Designing a minibinder against a bacterial DUF3568 family protein

The chemical problem at this site was how to cover a greasy patch set among charges. The target, a bacterial DUF3568 family protein, presented methionine, isoleucine, phenylalanine and leucine side chains alongside acids and lysines, which give up water at a cost when a binder covers them. All structures and binding changes here were computed, and none was observed experimentally.

Target sequence: MPKKTFIALALLSVLVTATGCDTSLQVGDKVMGIQSGSFFFTDGTLRTQYKGASFDKTWEACEKTLKDMKALNIVKQKKISSGTMEAVMEGENVTITVEYVERDLTMVAVRIGVSGNNFASSLVHKKVKENLMKR

Starting binder, 83 residues: SREAYEAVAALYVKRNGGKDPKEIVDWLEKNLDKEGAELVEKLAKDPKKAEALAEALIFLAKNISDPKERRKNLRYFIRFAAN

The two are predicted to dock like this:
Amino acid sequence: MPKKTFIALALLSVLVTATGCDTSLQVGDKVMGIQSGSFFFTDGTLRTQYKGASFDKTWEACEKTLKDMKALNIVKQKKISSGTMEAVMEGENVTITVEYVERDLTMVAVRIGVSGNNFASSLVHKKVKENLMKR
Amino acid sequence: SREAYEAVAALYVKRNGGKDPKEIVDWLEKNLDKEGAELVEKLAKDPKKAEALAEALIFLAKNISDPKERRKNLRYFIRFAAN
């Protein structure tokens, strides 16, 4: 029961933490140092950094996340160290931006809808993290 | 899929208290389309996913007052949890 209990608690934590966070983390000329539940929701976009994840693995996790959540009309523009994915869910535009920060540190930004949806964006981030952990 | 809604509604009332499970069932029926109902059926078969859905419903009820936004966010949660 402990592992199943942790999964349920993790889902609850994501829902509570992500909806309450509207703070920017900034360190020098890069965004570094992600704490548990450290999300930035600014100007309708929910941002976090994933430590221990390369740009390419994080990009692949984001692709899988959009497919797992049954997003439509996925359009991808991948560059060497950054890229964007655009799609549609529930009639809303979804934009995921992935940026290399440094080795094993990648930024992901999620925007859903015109004004931004913190709750839905937090669910996307949680699925991205789950997909990173599956290897 | 009224049976799946009843299972989730029972969990909602157990955790949140106060409301008749029938009210939650009626709300789910009003706010979910056929695709949403099928996804709730899948979620309800797994007790942990059913509990997660009930907890999400409690969160949405407490934190989002606009019914259209609650419905939309319920559908985002179902997309997240169904896979």

The starting binder engaged mainly through its fifth helix, with some contact from the fourth. Each mutant was compared with the parent, meaning the best design up to that point. Substituted residues are always the binder's, and the partners they touched are the target's.

The first mutant had aspartate in place of Glu55, threonine in place of Arg79 and tyrosine in place of Asn83. Glu55 had no steady partner, and Asn83 rested on Asp68. Arg79 lay against Met69, Met89 and Glu90, hydrogen-bonded to the backbone of Met69 and Lys70, and formed a salt bridge with Glu90. With these substitutions, the complex was predicted to be far less stable. No reliable binding mode emerged, so the cause could not be located.

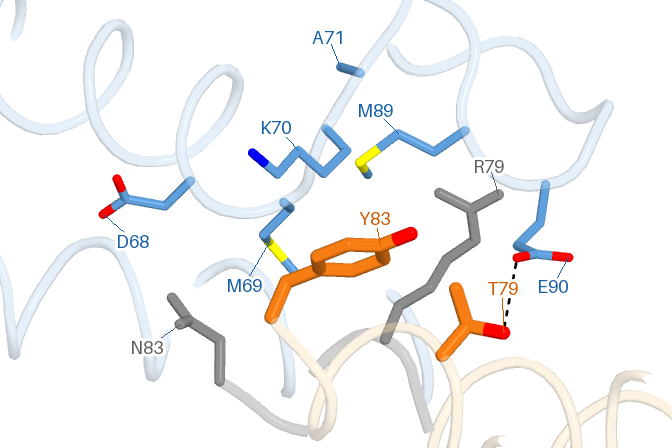
Threonine in place of Arg79 and tyrosine in place of Asn83 near target Asp68, Met69 and Glu90, with old side chains gray, new ones orange and target residues blue. Only one of the repeated predictions is pictured each time, with dashes for its possible hydrogen bonds; the description keeps to bonds found in a majority of the models.

Next came alanine in place of Glu3, tyrosine in place of Ile64 and leucine in place of Arg79. Only the arginine, with its polar network, had steadily touched the target. The set appeared beneficial to predicted binding, and this mutant became the parent. Leu79 lay against Lys70 and Glu90, Tyr64 grazed Phe119, and Ala3 had no partner. The binder also lost Arg75's salt bridge to Glu90 and Asn83's packing on Asp68, suggesting that neither was essential.

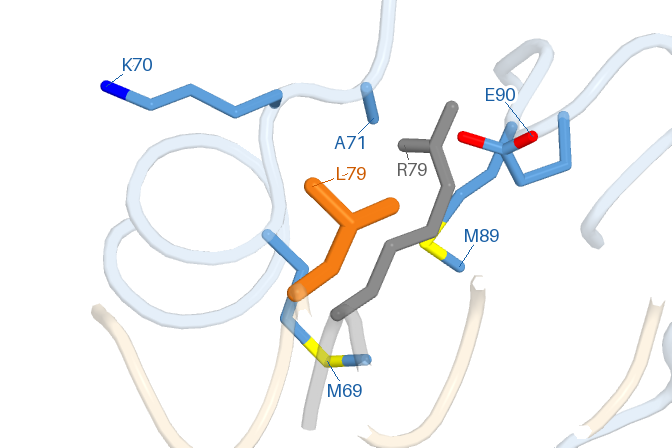
Leucine in place of Arg79, beside target Met69, Lys70, Met89 and Glu90.

Another mutant put leucine in place of each of Phe59, Tyr76 and Phe77. Phe59 had touched Ala8 and Phe119, and Phe77 had touched Phe119 and Leu123. Tyr76 had nestled among Met89, Glu90, Ile112 and Ala120, hydrogen-bonding to Glu92 and the Met89 backbone. Afterward, the binder likely bound far more loosely, and it could not be placed with confidence. Leucines may have been too small to fill the space of these rings.

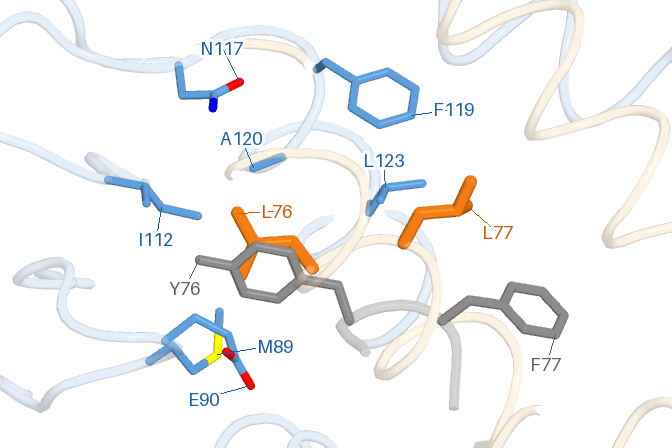
Leucine in place of Tyr76 and Phe77, near target Met89, Ile112, Phe119 and Leu123.

Serine in place of Tyr64, leucine in place of Phe77 and alanine in place of Leu79 altered the contacts with Phe119, Leu123, Lys70 and Glu90. So changed, the binder was expected to bind much less avidly. Its position was unresolved; all three side chains had shrunk, plausibly leaving too little nonpolar surface to bury.

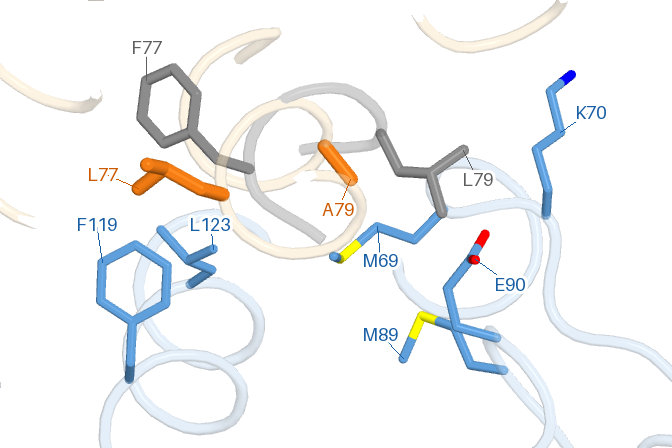
Leucine in place of Phe77 and alanine in place of Leu79, laid onto the parent's pose near target Lys70, Glu90, Phe119 and Leu123.

The following mutant carried proline in place of Glu55, serine in place of Asn73, glutamine in place of Arg75 and tryptophan in place of Tyr76. Besides Tyr76's pocket, this involved Asn73's hydrogen bond to Asn117 and contact with Phe119, and Arg75's contact with Glu90. It showed a large predicted loss in affinity relative to the parent, with no dependable complex. Proline may have disturbed the fourth helix, or tryptophan may have crowded the pocket.

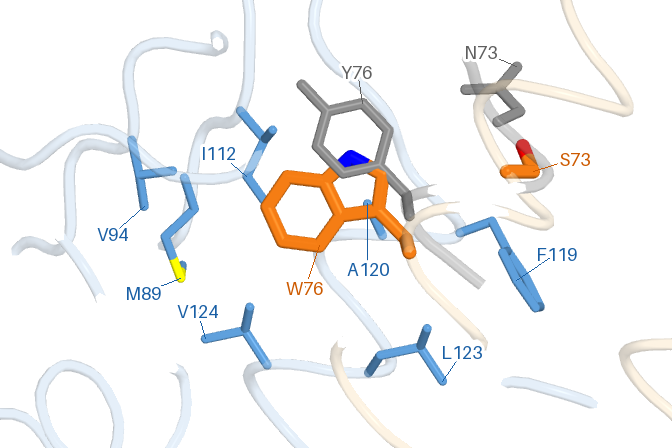
Tryptophan in place of Tyr76 and serine in place of Asn73, near target Met89, Ile112 and Phe119.

Tyrosine in place of Phe80 was tested alone. The phenylalanine had lain across Leu123, Lys126 and Lys127, its backbone hydrogen-bonded to Lys127. Introducing tyrosine kept the computed affinity about the same, and the parent stayed. The ring retained those contacts and added a hydrogen bond to Glu130, while binder Arg75 regained its salt bridge. An exposed hydrogen bond may only have repaid the water it displaced.

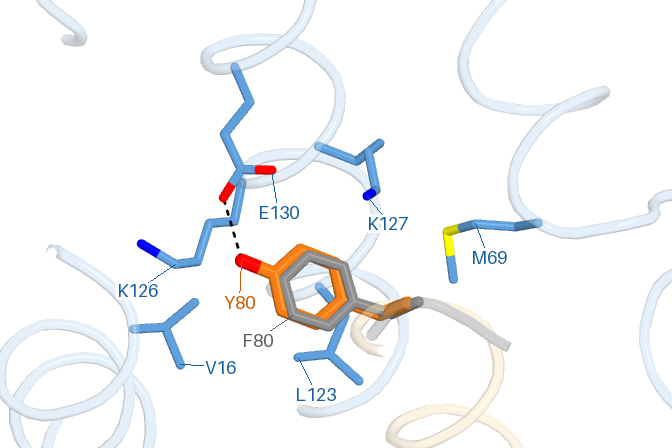
Tyrosine in place of Phe80, beside target Leu123, Lys126, Lys127 and Glu130.

Aspartate in place of Asn63, asparagine in place of Tyr76, valine in place of Leu79 and glutamine in place of Phe80 came together. Asn63 had only brushed Lys4, while the others spanned the site from Met89 to Lys127. The modelled complex was much less stable and had no well-defined arrangement. Small polar amides were probably poor replacements for rings over nonpolar surface.

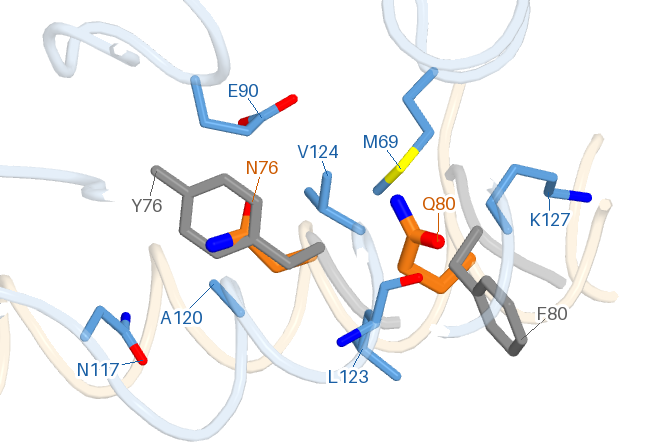
Asparagine in place of Tyr76 and glutamine in place of Phe80, laid onto the parent's pose near target Glu90, Ala120, Leu123 and Lys127.

Arginine in place of Leu79, which touched Lys70 and Glu90, reversed one earlier substitution. It appeared detrimental to predicted binding. The arginine recovered its backbone hydrogen bonds and Glu90 salt bridge, while binder Asn83 regained Asp68 but lost its bond to Lys127. This isolated leucine as the better choice, perhaps because partly burying a positive charge beside Lys70 cost more than the polar bonds returned.

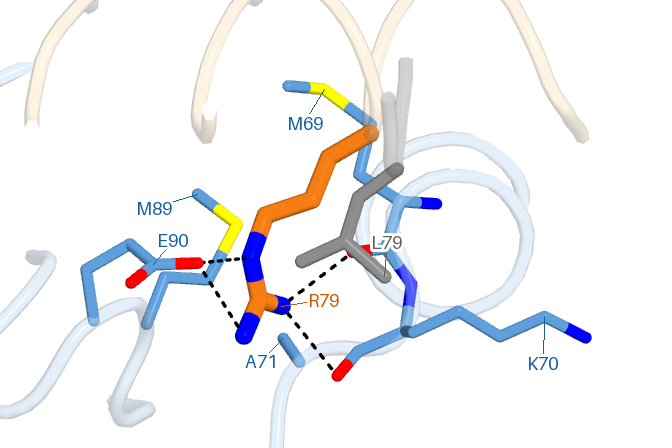
Arginine in place of Leu79, beside target Met69, Lys70 and Glu90.

Leucine in place of Phe59 was then joined by alanine in place of both Lys72 and Arg75. Phe59 had touched Ala8 and Phe119, Lys72 had paired with Glu92, and Arg75 had leaned on Glu90. This binder was predicted to bind far more loosely. Leu59 touched Leu11 instead, Ala72 had no steady partner, Ala75 still met Glu90, and binder Tyr76 lost its bond to Glu92. Coverage seemed to have thinned on both sides of the site.

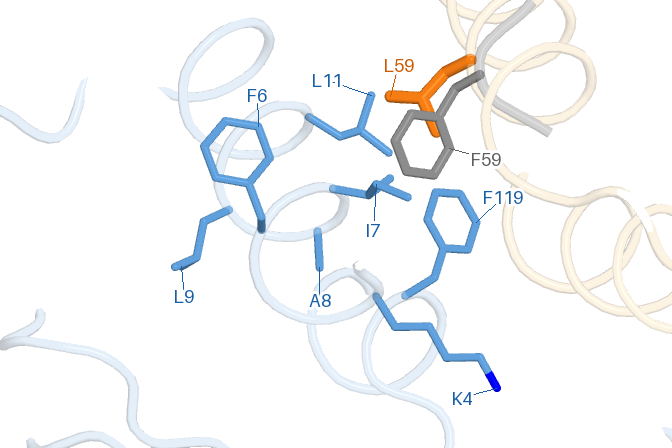
Leucine in place of Phe59, near target Ala8, Leu11 and Phe119.

Valine in place of Asn73, glutamate in place of Tyr76 and methionine in place of Phe77 changed the residues facing Asn117, the Met89 pocket and Phe119. With them, the binder was expected to bind far less avidly. It docked differently, with Val73 against Lys126, Glu76 salt-bridged to that lysine, and Met77 still on Phe119 and Leu123. A carboxylate was probably unwelcome in a greasy pocket flanked by glutamates.

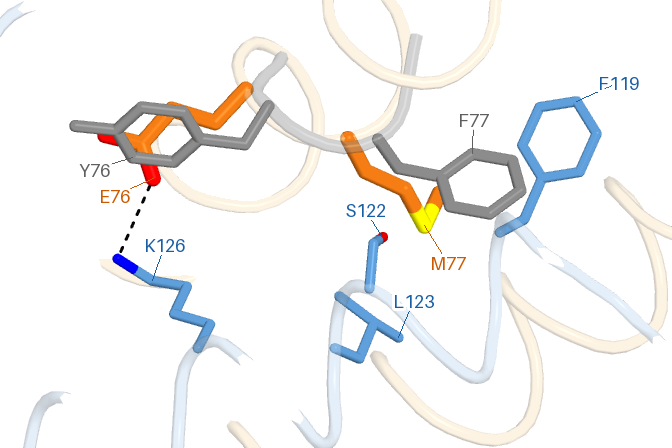
Glutamate in place of Tyr76 and methionine in place of Phe77, with the parent laid onto the new pose near target Phe119, Leu123 and Lys126.

The next mutant had tyrosine in place of Phe59, phenylalanine in place of Leu60 and glutamate in place of Leu79. The first two positions had shared Phe119, and the third faced Lys70 and Glu90. Computed affinity fell far below the parent's, and no convincing complex formed. Repulsion from Glu90 or crowding around Phe119 could have been responsible.

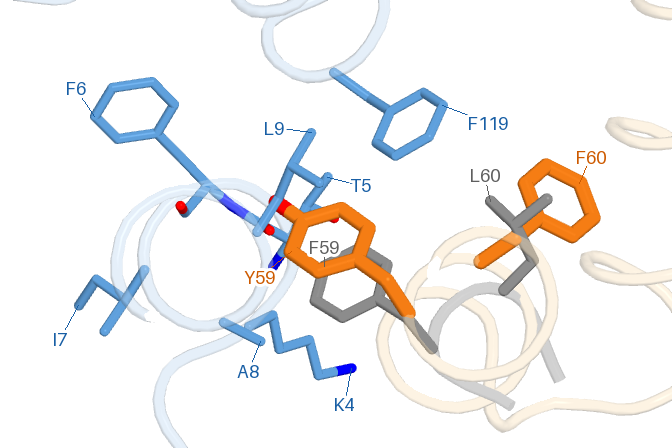
Tyrosine in place of Phe59 and phenylalanine in place of Leu60, laid onto the parent's pose near target Ala8 and Phe119.

Isoleucine in place of Lys72 was a single substitution at the salt bridge to Glu92. Introducing it raised the predicted affinity, giving a new parent. Ile72 settled against Glu90, and binder Leu79 now reached Met69. A compact nonpolar side chain apparently offered more than a flexible ion pair, provided it was large enough to touch the target, which alanine had not steadily done.

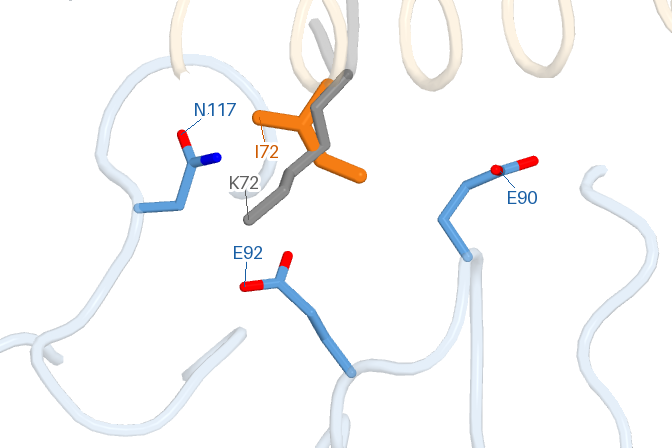
Isoleucine in place of Lys72, near target Glu90, Glu92 and Asn117.

Alanine in place of Leu60, phenylalanine in place of Tyr64 and histidine in place of Tyr76 followed. Leu60 had rested on Phe119, Tyr64 had skimmed Lys4 and Phe119, and Tyr76 had filled its pocket. The complex was predicted to be far less stable, with its geometry uncertain. The smaller, more polar histidine may have filled the pocket poorly, though it was not tested alone.

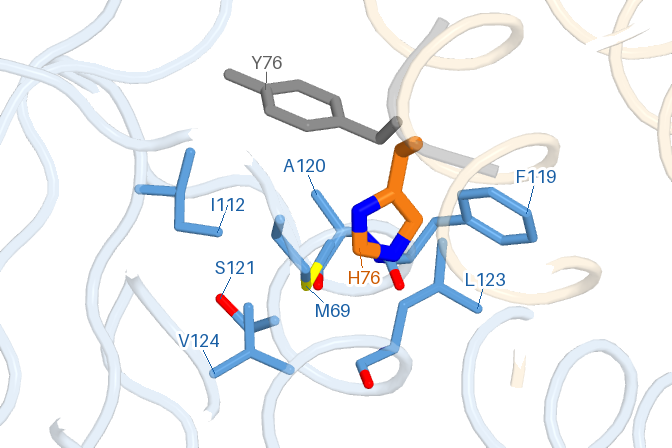
Histidine in place of Tyr76, laid onto the parent's pose near target Ile112, Phe119 and Ala120.

Another mutant combined alanine in place of Asn63, tyrosine in place of Phe77, leucine in place of Phe80 and glutamate in place of Asn83. The rings had flanked Leu123, Asn63 had bonded through its backbone to Lys4, and Asn83 had bonded to Asp68 and Lys127. The combination appeared severely detrimental to modelled binding and gave no trustworthy placement. A buried hydroxyl, a lost ring or an acid beside Asp68 might each have contributed.

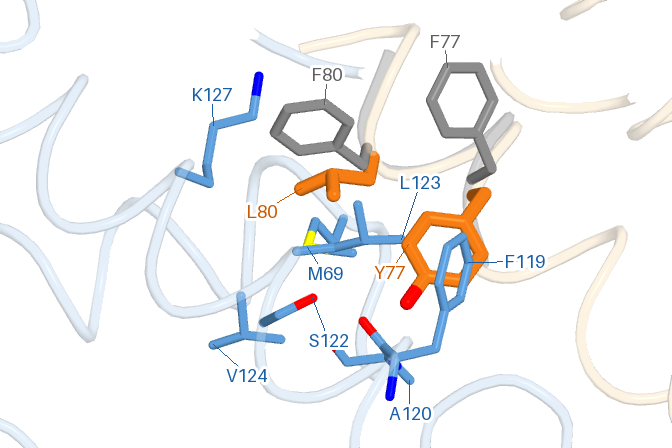
Leucine in place of Phe80 and tyrosine in place of Phe77, laid onto the parent's pose near target Phe119, Leu123 and Lys127.

Methionine in place of Leu28, histidine in place of Gly36 and isoleucine in place of Leu43 accompanied tyrosine in place of Phe80. Only Phe80, on Leu123, Lys126 and Lys127, had held steady contacts. After these substitutions the binder likely bound tighter, by prediction, and all four were carried forward. His36 hydrogen-bonded to Glu90 from the third helix and Tyr80 to Glu130, while binder Phe59 left Ala8 and Leu11. Met28 and Ile43 had no steady partners. Tyr80 alone had been neutral in an earlier parent, so His36 was a plausible contributor, but unproven.

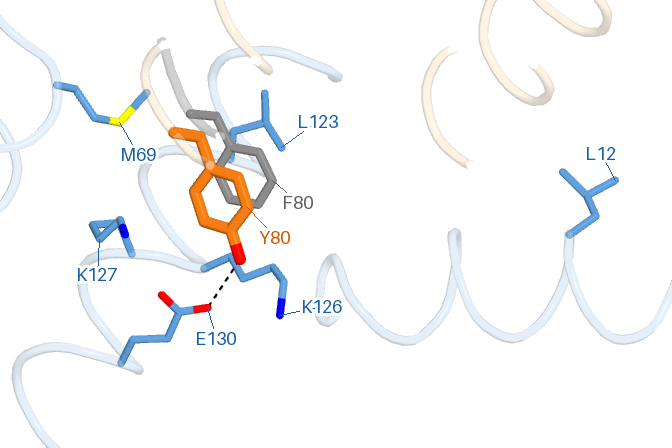
Tyrosine in place of Phe80, beside target Leu123, Lys127 and Glu130.

Leucine in place of Arg15, methionine in place of Phe59, alanine in place of Leu60 and phenylalanine in place of Tyr76 were also combined. Arg15 had no steady partner, Phe59 and Leu60 touched Phe119, and Tyr76 was hydrogen-bonded in its pocket. The binder was expected to bind less avidly. Phe76 kept the packing without the hydrogen bonds, and Met59 touched the target's Leu15 and Phe119. The binder's Leu15 and Ala60 had no partners, and its Arg75 left Glu90. Keeping a six-membered ring at 76 may have limited the loss.

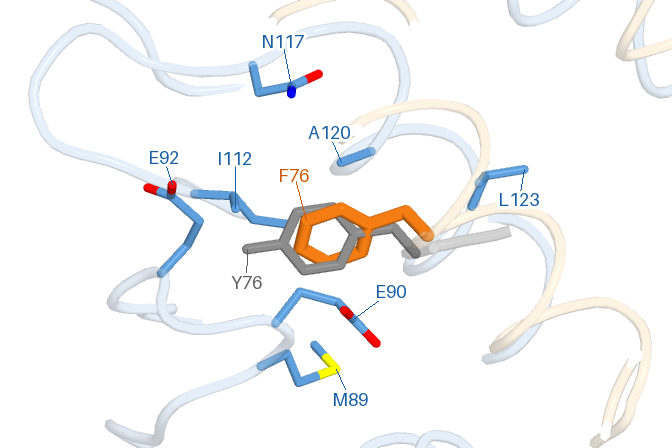
Phenylalanine in place of Tyr76, among target Met89, Glu90, Glu92, Ile112 and Ala120.

The best design was therefore the last parent, carrying Ala3, Met28, His36, Ile43, Tyr64, Ile72, Leu79 and Tyr80. It was predicted to bind far better than the starting binder, with a confidently modelled interface.

Final sequence: SRAAYEAVAALYVKRNGGKDPKEIVDWMEKNLDKEHAELVEKIAKDPKKAEALAEALIFLAKNYSDPKERRINLRYFILYAAN

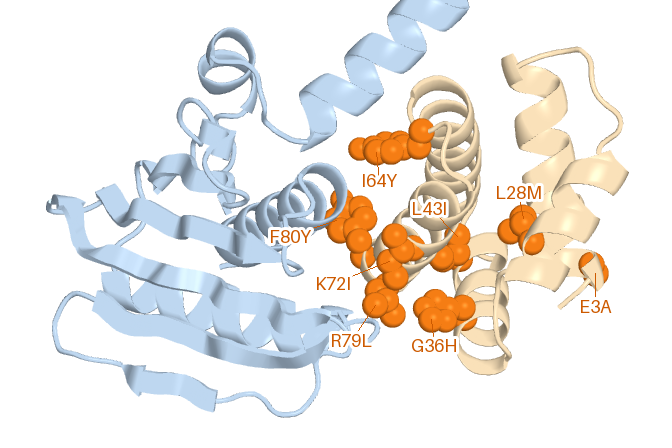
The final complex, with the target pale blue, the binder pale orange and side chains that differ from the start as orange spheres.

The predictions favored an aromatic face on the binder's fifth helix: Tyr76 in the target's Met89, Ile112 and Ala120 pocket, Phe77 on Phe119 and Leu123, and phenylalanine or tyrosine at 80 against Leu123 and Lys127. Binder Phe59, Leu60 and Asn73 completed the cover over Phe119. Every mutant that replaced Tyr76 or Phe77 fared worse, although always with other substitutions present. The cleanest evidence favored isoleucine at 72 and leucine at 79 over the salt-bridging lysine and arginine, while His36 and Arg75 supplied polar partners for the target's Glu90. The predictions argued against shrinking the central rings, placing acids near Glu90 and Glu92, and assuming that an added salt bridge or hydrogen bond would strengthen binding.